# Substitutions in a nanobody against ribonuclease VapC

The target is ribonuclease VapC from Thermoprotei.

Target sequence: MKVLVDTNVIIFDLIEDSQFHREAEELLDTADTWVIPSIVIHELVWFLRANNIEDLEHVSAYLEDPKAEVVCDDYEVIRKTFEIMTRERLSLSRYNDVVILAHAILKRLPLATFDKRLSSLAKKYGITSV

Starting nanobody, numbered sequentially along the chain: QWQLVESGGGLVQAGGSLRLSCTASGFSISFYVMGWYRQTAGNEREWVAFIDRDGETYYADSVKGRFTISRDNAKNTVYLQMNSLKPEDTAVYYCAASILFDGFYDNNQPLYWGQGTPVTVSS

This is the structural model for those sequences.
Amino acid sequence: MKVLVDTNVIIFDLIEDSQFHREAEELLDTADTWVIPSIVIHELVWFLRANNIEDLEHVSAYLEDPKAEVVCDDYEVIRKTFEIMTRERLSLSRYNDVVILAHAILKRLPLATFDKRLSSLAKKYGITSV
Amino acid sequence: QWQLVESGGGLVQAGGSLRLSCTASGFSISFYVMGWYRQTAGNEREWVAFIDRDGETYYADSVKGRFTISRDNAKNTVYLQMNSLKPEDTAVYYCAASILFDGFYDNNQPLYWGQGTPVTVSS
């Protein structure tokens, strides 16, 4: 199974005593491919910064895993993002979430996330949340 | 290393106001959903208010219109302005930081918790 991975899944997998650690670990172990948008990587680095962690090893370990497929935003993703945000009348603060969703829509992939606002939005666009 | 410290609790007359502060050290609140919970004697901790990374606010029905949550990321501080206080608002108030926010999620999802500040509202 190939899944588009949201930031919170990786954070919960990293934090062994977090409430969703077991679910995140099982999801990542069960998937054949982790499709990781570059904006998720930016958010992971923000998480490291917010927690005064100066070592990138925690993030680079995921990117170096054979399952990881890093994808960048192209113009089509950005255009889809703007379309969704306009249609749904979303605050610009939701931009990162909608970029992630746009990747899932354009690639026709299920979305791995624990964020119910994002999974509810994904469902409106025919994207299964896992 | 990380810490959330609440302040501003105390004794107040019904109908009065109180402003709680929660200052983080060891991490920046800017990444997190910040929230306030409260716990009365013999009961489970209950959700009061959340403010997400984007500044959107959410309130429990019991406090809506009376309480206001805000954040100042530059001061690494979150606030709860409590107006029109009732004896039912008597509780220990806890600050919390979470990766997720959803009004339908269990309130015990936070990654970090404060120690609590007691608030007593007398009749």

All structures and binding effects here are computed, and none is measured.

## 1. Q109H

Bearing the Q109H substitution, the binder is predicted to bind less strongly than its parent, the starting design. In CDR3, Q109 rests against target Q19; histidine keeps that contact and adds a hydrogen bond. The contacts don't explain the loss, and Q109 stays.

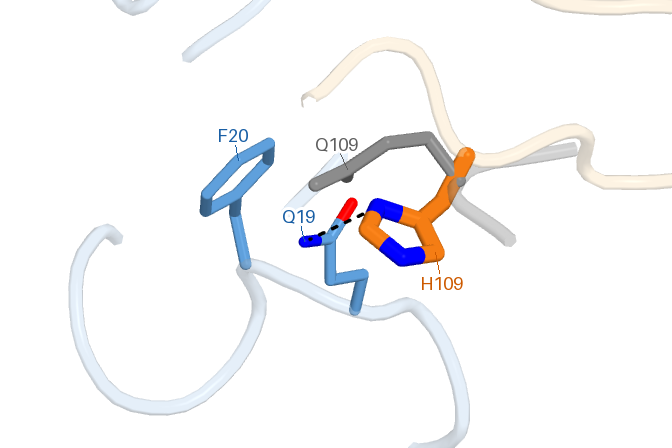
Q109H near target Q19 and F20, with the old side chain gray, the new one orange and target residues blue. The close-ups each come from a single predicted structure, whose polar contacts are dashed; a bond that most other predictions lack is treated as absent in the text.

## 2. G26H and F31Y

With G26H and F31Y, predicted binding comes out far weaker than for the parent. In CDR1, the G26 backbone hydrogen-bonds to target N52, while F31 sits against target I11, W46, F47 and A50. The mutant has no reliable placement and is dropped. A hydroxyl may suit that hydrophobic patch poorly, but either substitution could be responsible.

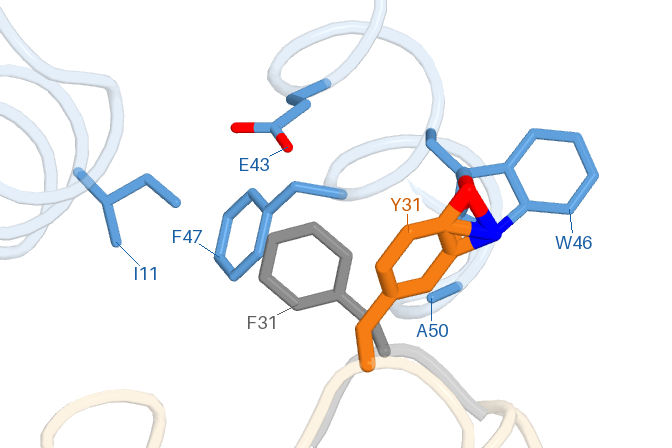
F31Y with target I11, E43, W46, F47 and A50.

## 3. L100G

The computed binding outcome for L100G, compared with the parent, is a large loss. L100 in CDR3 nestles among target N8, F12, F20, F114 and D115, and without its side chain no convincing complex emerges. Glycine probably leaves this aromatic pocket empty and loosens the loop.

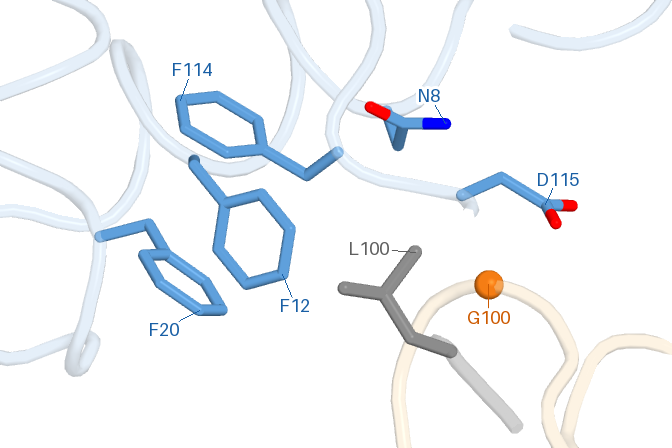
L100G laid onto the parent's pose, with target N8, F12, F20, F114 and D115.

## 4. L100D

L100D on the binder: predicted binding sharply down versus the parent. Again the binding geometry is uncertain. Aspartate would put a charge among the target's phenylalanines and near its D115, likely costing both desolvation and repulsion. L100 stays.

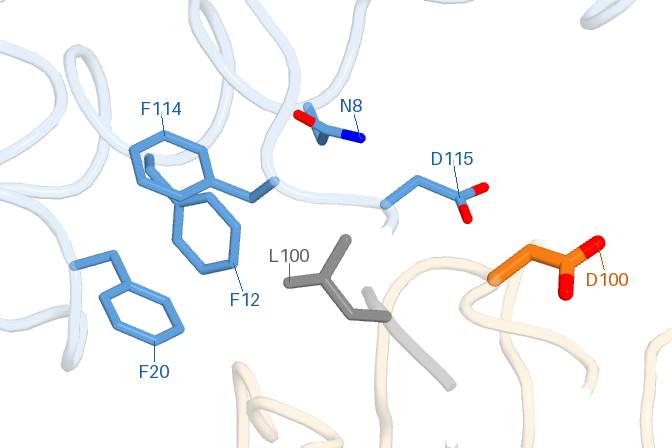
L100D with target N8, F12, F20, F114 and D115.

## 5. L111F

Quick pass on L111F: it helps modelled binding. Leucine at this CDR3 position reaches only target I15, whereas phenylalanine also meets I11, F12, S18 and F47. The larger ring appears to cover hydrophobic surface that leucine leaves unused. This mutant becomes the parent.

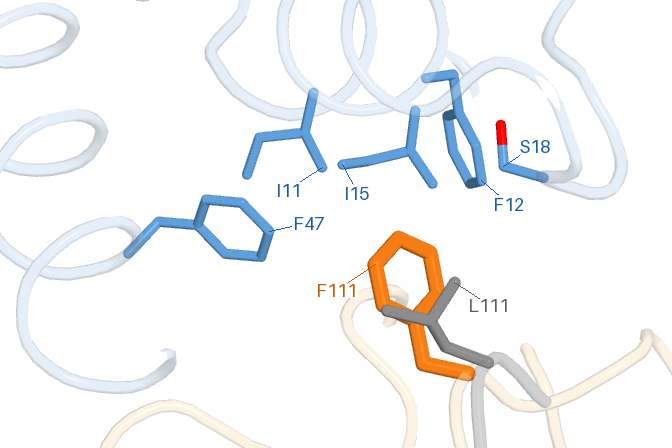
L111F with target I11, F12, I15, S18 and F47.

## 6. S28K

Predicted binding under S28K is severely impaired. S28 in CDR1 lies against target A50, and their backbones share a hydrogen bond. The mutant can't be placed reliably, perhaps because a long, charged side chain disrupts so close an approach. S28 stays.

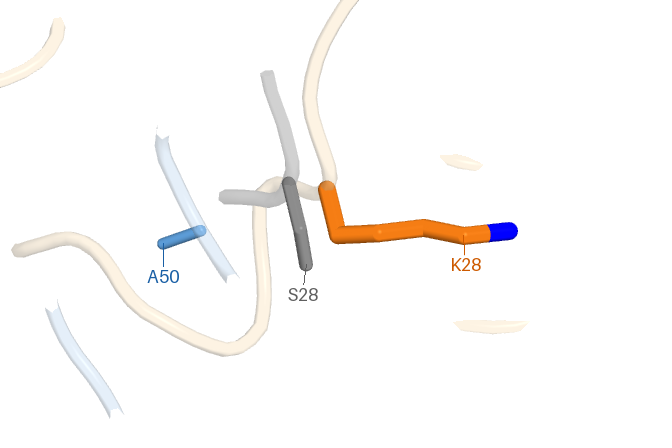
S28K beside target A50.

## 7. I99Y

Bearing I99Y, the binder is expected to bind far less strongly than the parent. I99 in CDR3 fits against target N8, I11 and F12, while tyrosine yields no dependable complex. Its rigid ring may be too large for this spot, and isoleucine is retained.

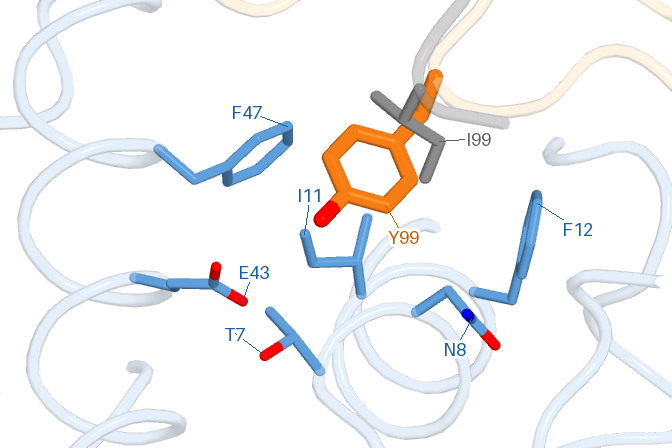
I99Y with target T7, N8, I11, F12, E43 and F47.

## 8. G26Y and F31M

With G26Y and F31M, computed binding comes out far weaker than for the parent. The mutant's placement is unclear, and with it the fate of the bond to target N52 and the packing around target W46 and F47. Flexible methionine may replace a flat ring poorly, or tyrosine may crowd position 26. The effects can't be separated, and neither substitution is kept.

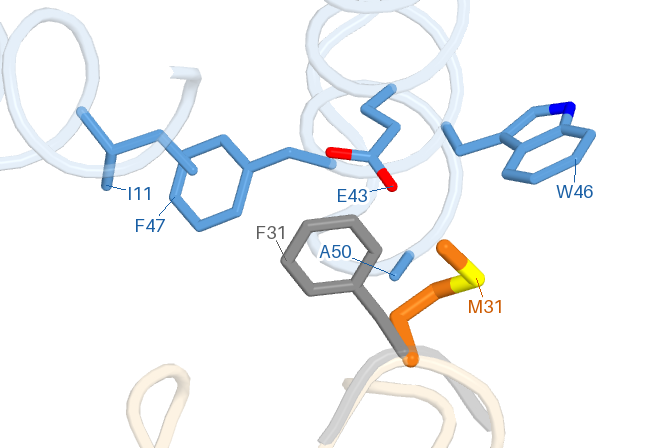
F31M laid onto the parent's pose, with target I11, E43, W46, F47 and A50.

## 9. S30D and N108S

The predicted outcome for S30D with N108S, relative to the parent, is a gain. In CDR1, S30 has no consistent partner, but aspartate lies against target W46 and hydrogen-bonds to it; a carboxylate is a good acceptor for an indole NH. In CDR3, N108 leans on target Q19, which the shorter serine only grazes. The new bond is a plausible cause, though neither substitution is tested alone. Both carry forward.

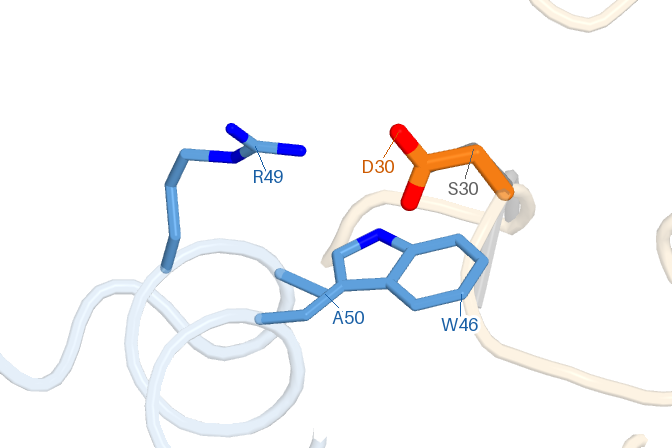
S30D with target W46, R49 and A50.

## 10. Q109E

Q109E on the binder: predicted binding about flat versus the parent. Both residues touch target Q19 and make a backbone hydrogen bond with it. Their similar shape may be what counts here, with charge mattering little. The parent keeps Q109.

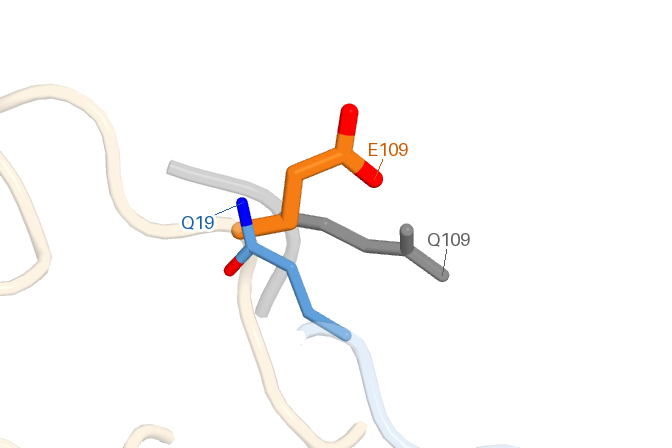
Q109E beside target Q19.

## 11. Y32V and I99F

Quick pass on Y32V with I99F: the pair badly hurts modelled binding. In the parent, Y32 of CDR1 touches and hydrogen-bonds to target N51, and I99 meets target N8, I11 and F12. The mutant finds no clear binding position and is discarded. Valine lacks the hydroxyl, and a ring at 99 may again be too bulky, so either could contribute.

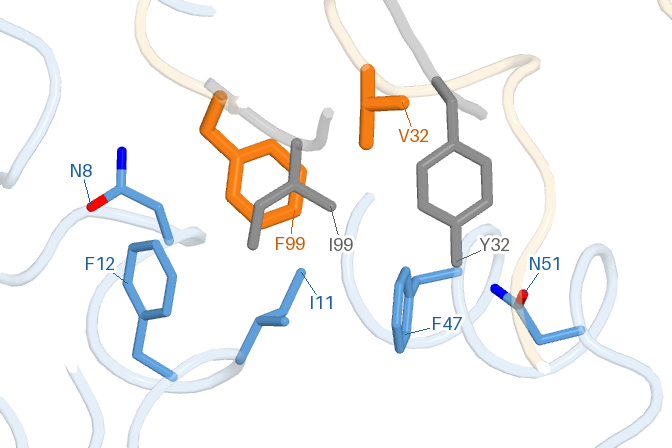
I99F and Y32V with target N8, I11, F12, F47 and N51.

## 12. Y105R

Predicted binding under Y105R is improved. Neither the parent's tyrosine nor the new arginine in CDR3 keeps a stable contact with the target, and binder L100 loses touch with target D115. The contacts leave this gain unexplained. R105 joins the parent.

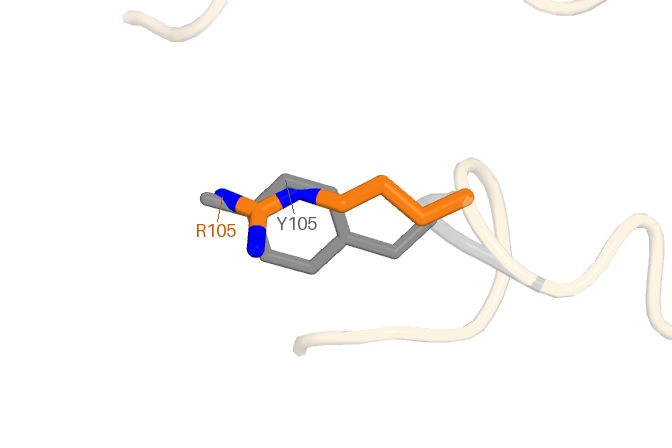
Y105R, with no target residue close enough to draw.

## 13. F111L

Bearing the F111L reversion, the binder is predicted to bind far less strongly than the parent. Leucine holds on to target I15 but gives up I11, F12, S18 and F47. This supports the idea that the ring's broad coverage matters, and F111 stays.

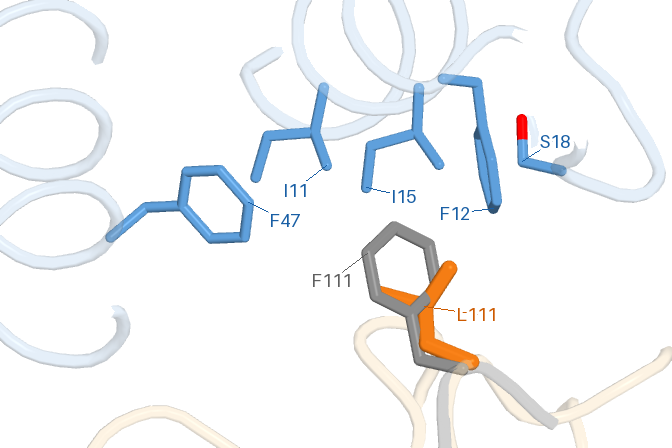
F111L with target I11, F12, I15, S18 and F47.

## 14. D54Y and F111Y

With D54Y and F111Y, modelled binding comes out far weaker than for the parent. Position 54 in CDR2 still touches target S93, but Y111 retains only target S18, perhaps because its hydroxyl is unwelcome on the hydrophobic patch.

Elsewhere, binder D30 and R53 both leave target W46, D30 forms a salt bridge with target R49, and binder E56 gains a hydrogen bond to target S93. Neither substitution can be blamed alone, and both are dropped.

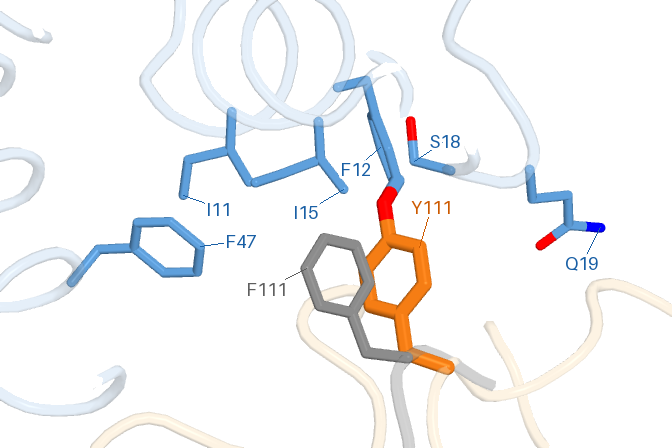
F111Y with target I11, F12, I15, S18, Q19 and F47.

## 15. G26S

The computed binding outcome for G26S, against the parent, is a wash. The hydrogen bond to target N52 survives, presumably because it uses the backbone and a small side chain doesn't interfere. G26 stays.

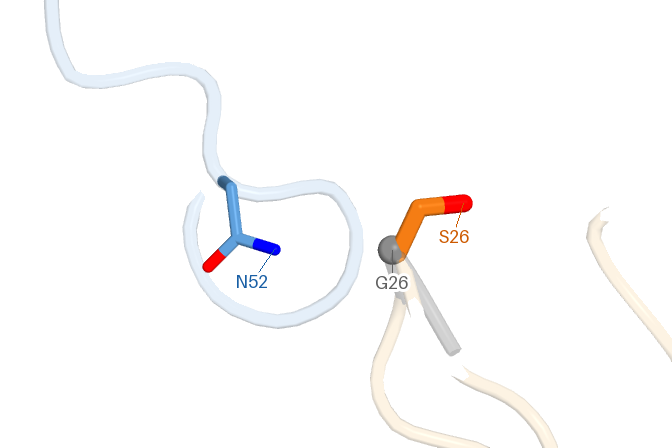
G26S beside target N52.

## 16. D30G and F111L

D30G and F111L on the binder: predicted binding far down versus the parent. G30 loses the hydrogen bond to target W46 and merely brushes it, while L111 again reaches only target I15. Binder L100 regains contact with target D115. Since F111L alone causes a large loss, the cost of D30G is unknown. Neither is kept.

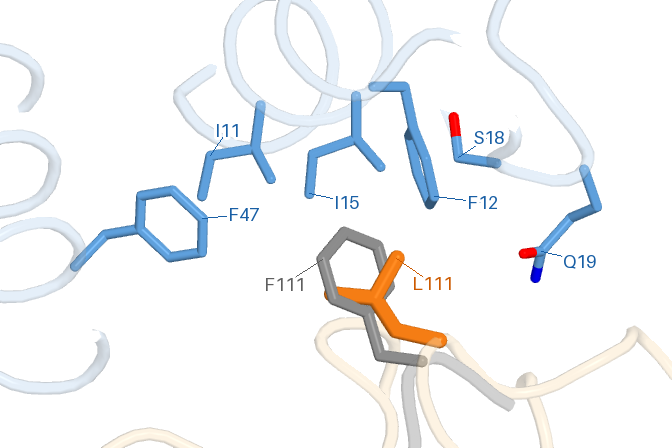
F111L with target I11, F12, I15, S18, Q19 and F47.

## 17. I99N

Quick pass on I99N: it greatly hurts predicted binding. Isoleucine's fit against target N8, I11 and F12 gives way to an uncertain complex. Asparagine is similar in size but polar, which suggests that this position needs hydrophobicity as well as fit. I99 stays.

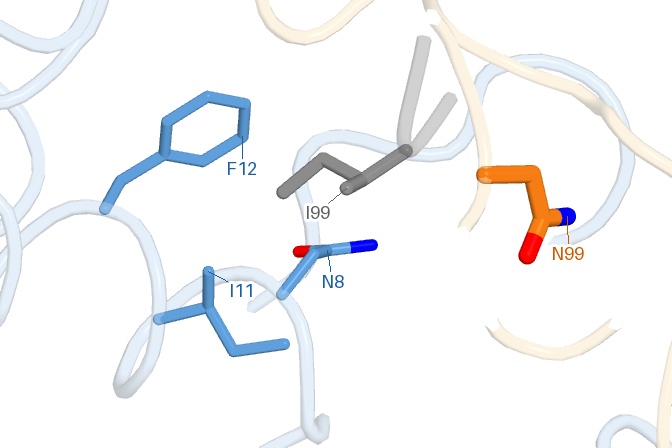
I99N with target N8, I11 and F12.

## The best design

The best design is mutant 12, carrying S30D, Y105R, N108S and L111F. It is predicted to bind far better than the start, with a confidently modelled interface.

Final sequence: QWQLVESGGGLVQAGGSLRLSCTASGFSIDFYVMGWYRQTAGNEREWVAFIDRDGETYYADSVKGRFTISRDNAKNTVYLQMNSLKPEDTAVYYCAASILFDGFRDNSQPFYWGQGTPVTVSS

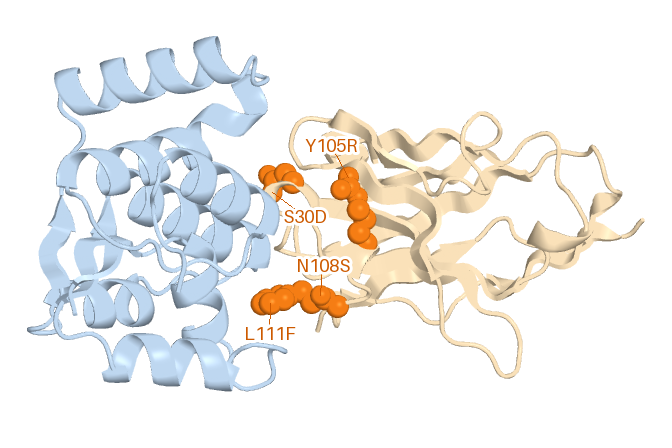
The final complex, with the target pale blue, the binder pale orange and side chains that differ from the start as orange spheres.

## What this target wants

The predictions favor well-fitted hydrophobic side chains over target I11, F12, I15, F20 and F47. On the binder, that means phenylalanine at 111, branched isoleucine at 99 and leucine at 100. F31 extends this packing to target W46 and A50, although it is only ever changed alongside position 26.

Polar contacts surround that core. Binder S28 pairs with the backbone of target A50, and either glycine or serine at 26 bonds to target N52. Binder D30 hydrogen-bonds to target W46, Y32 and Y112 do so to target N51, and glutamine or glutamate at 109 suits target Q19. Binder R53 and D106 form salt bridges with target E43 and K116, respectively, but their importance is untested. Arginine is favored over tyrosine at 105 for no evident reason.

The predictions argue against glycine or aspartate at 100, tyrosine or asparagine at 99, leucine at 111, lysine at 28 and histidine at 109. Adding a hydroxyl to F31 or F111 also looks risky, though that evidence comes only from double mutants.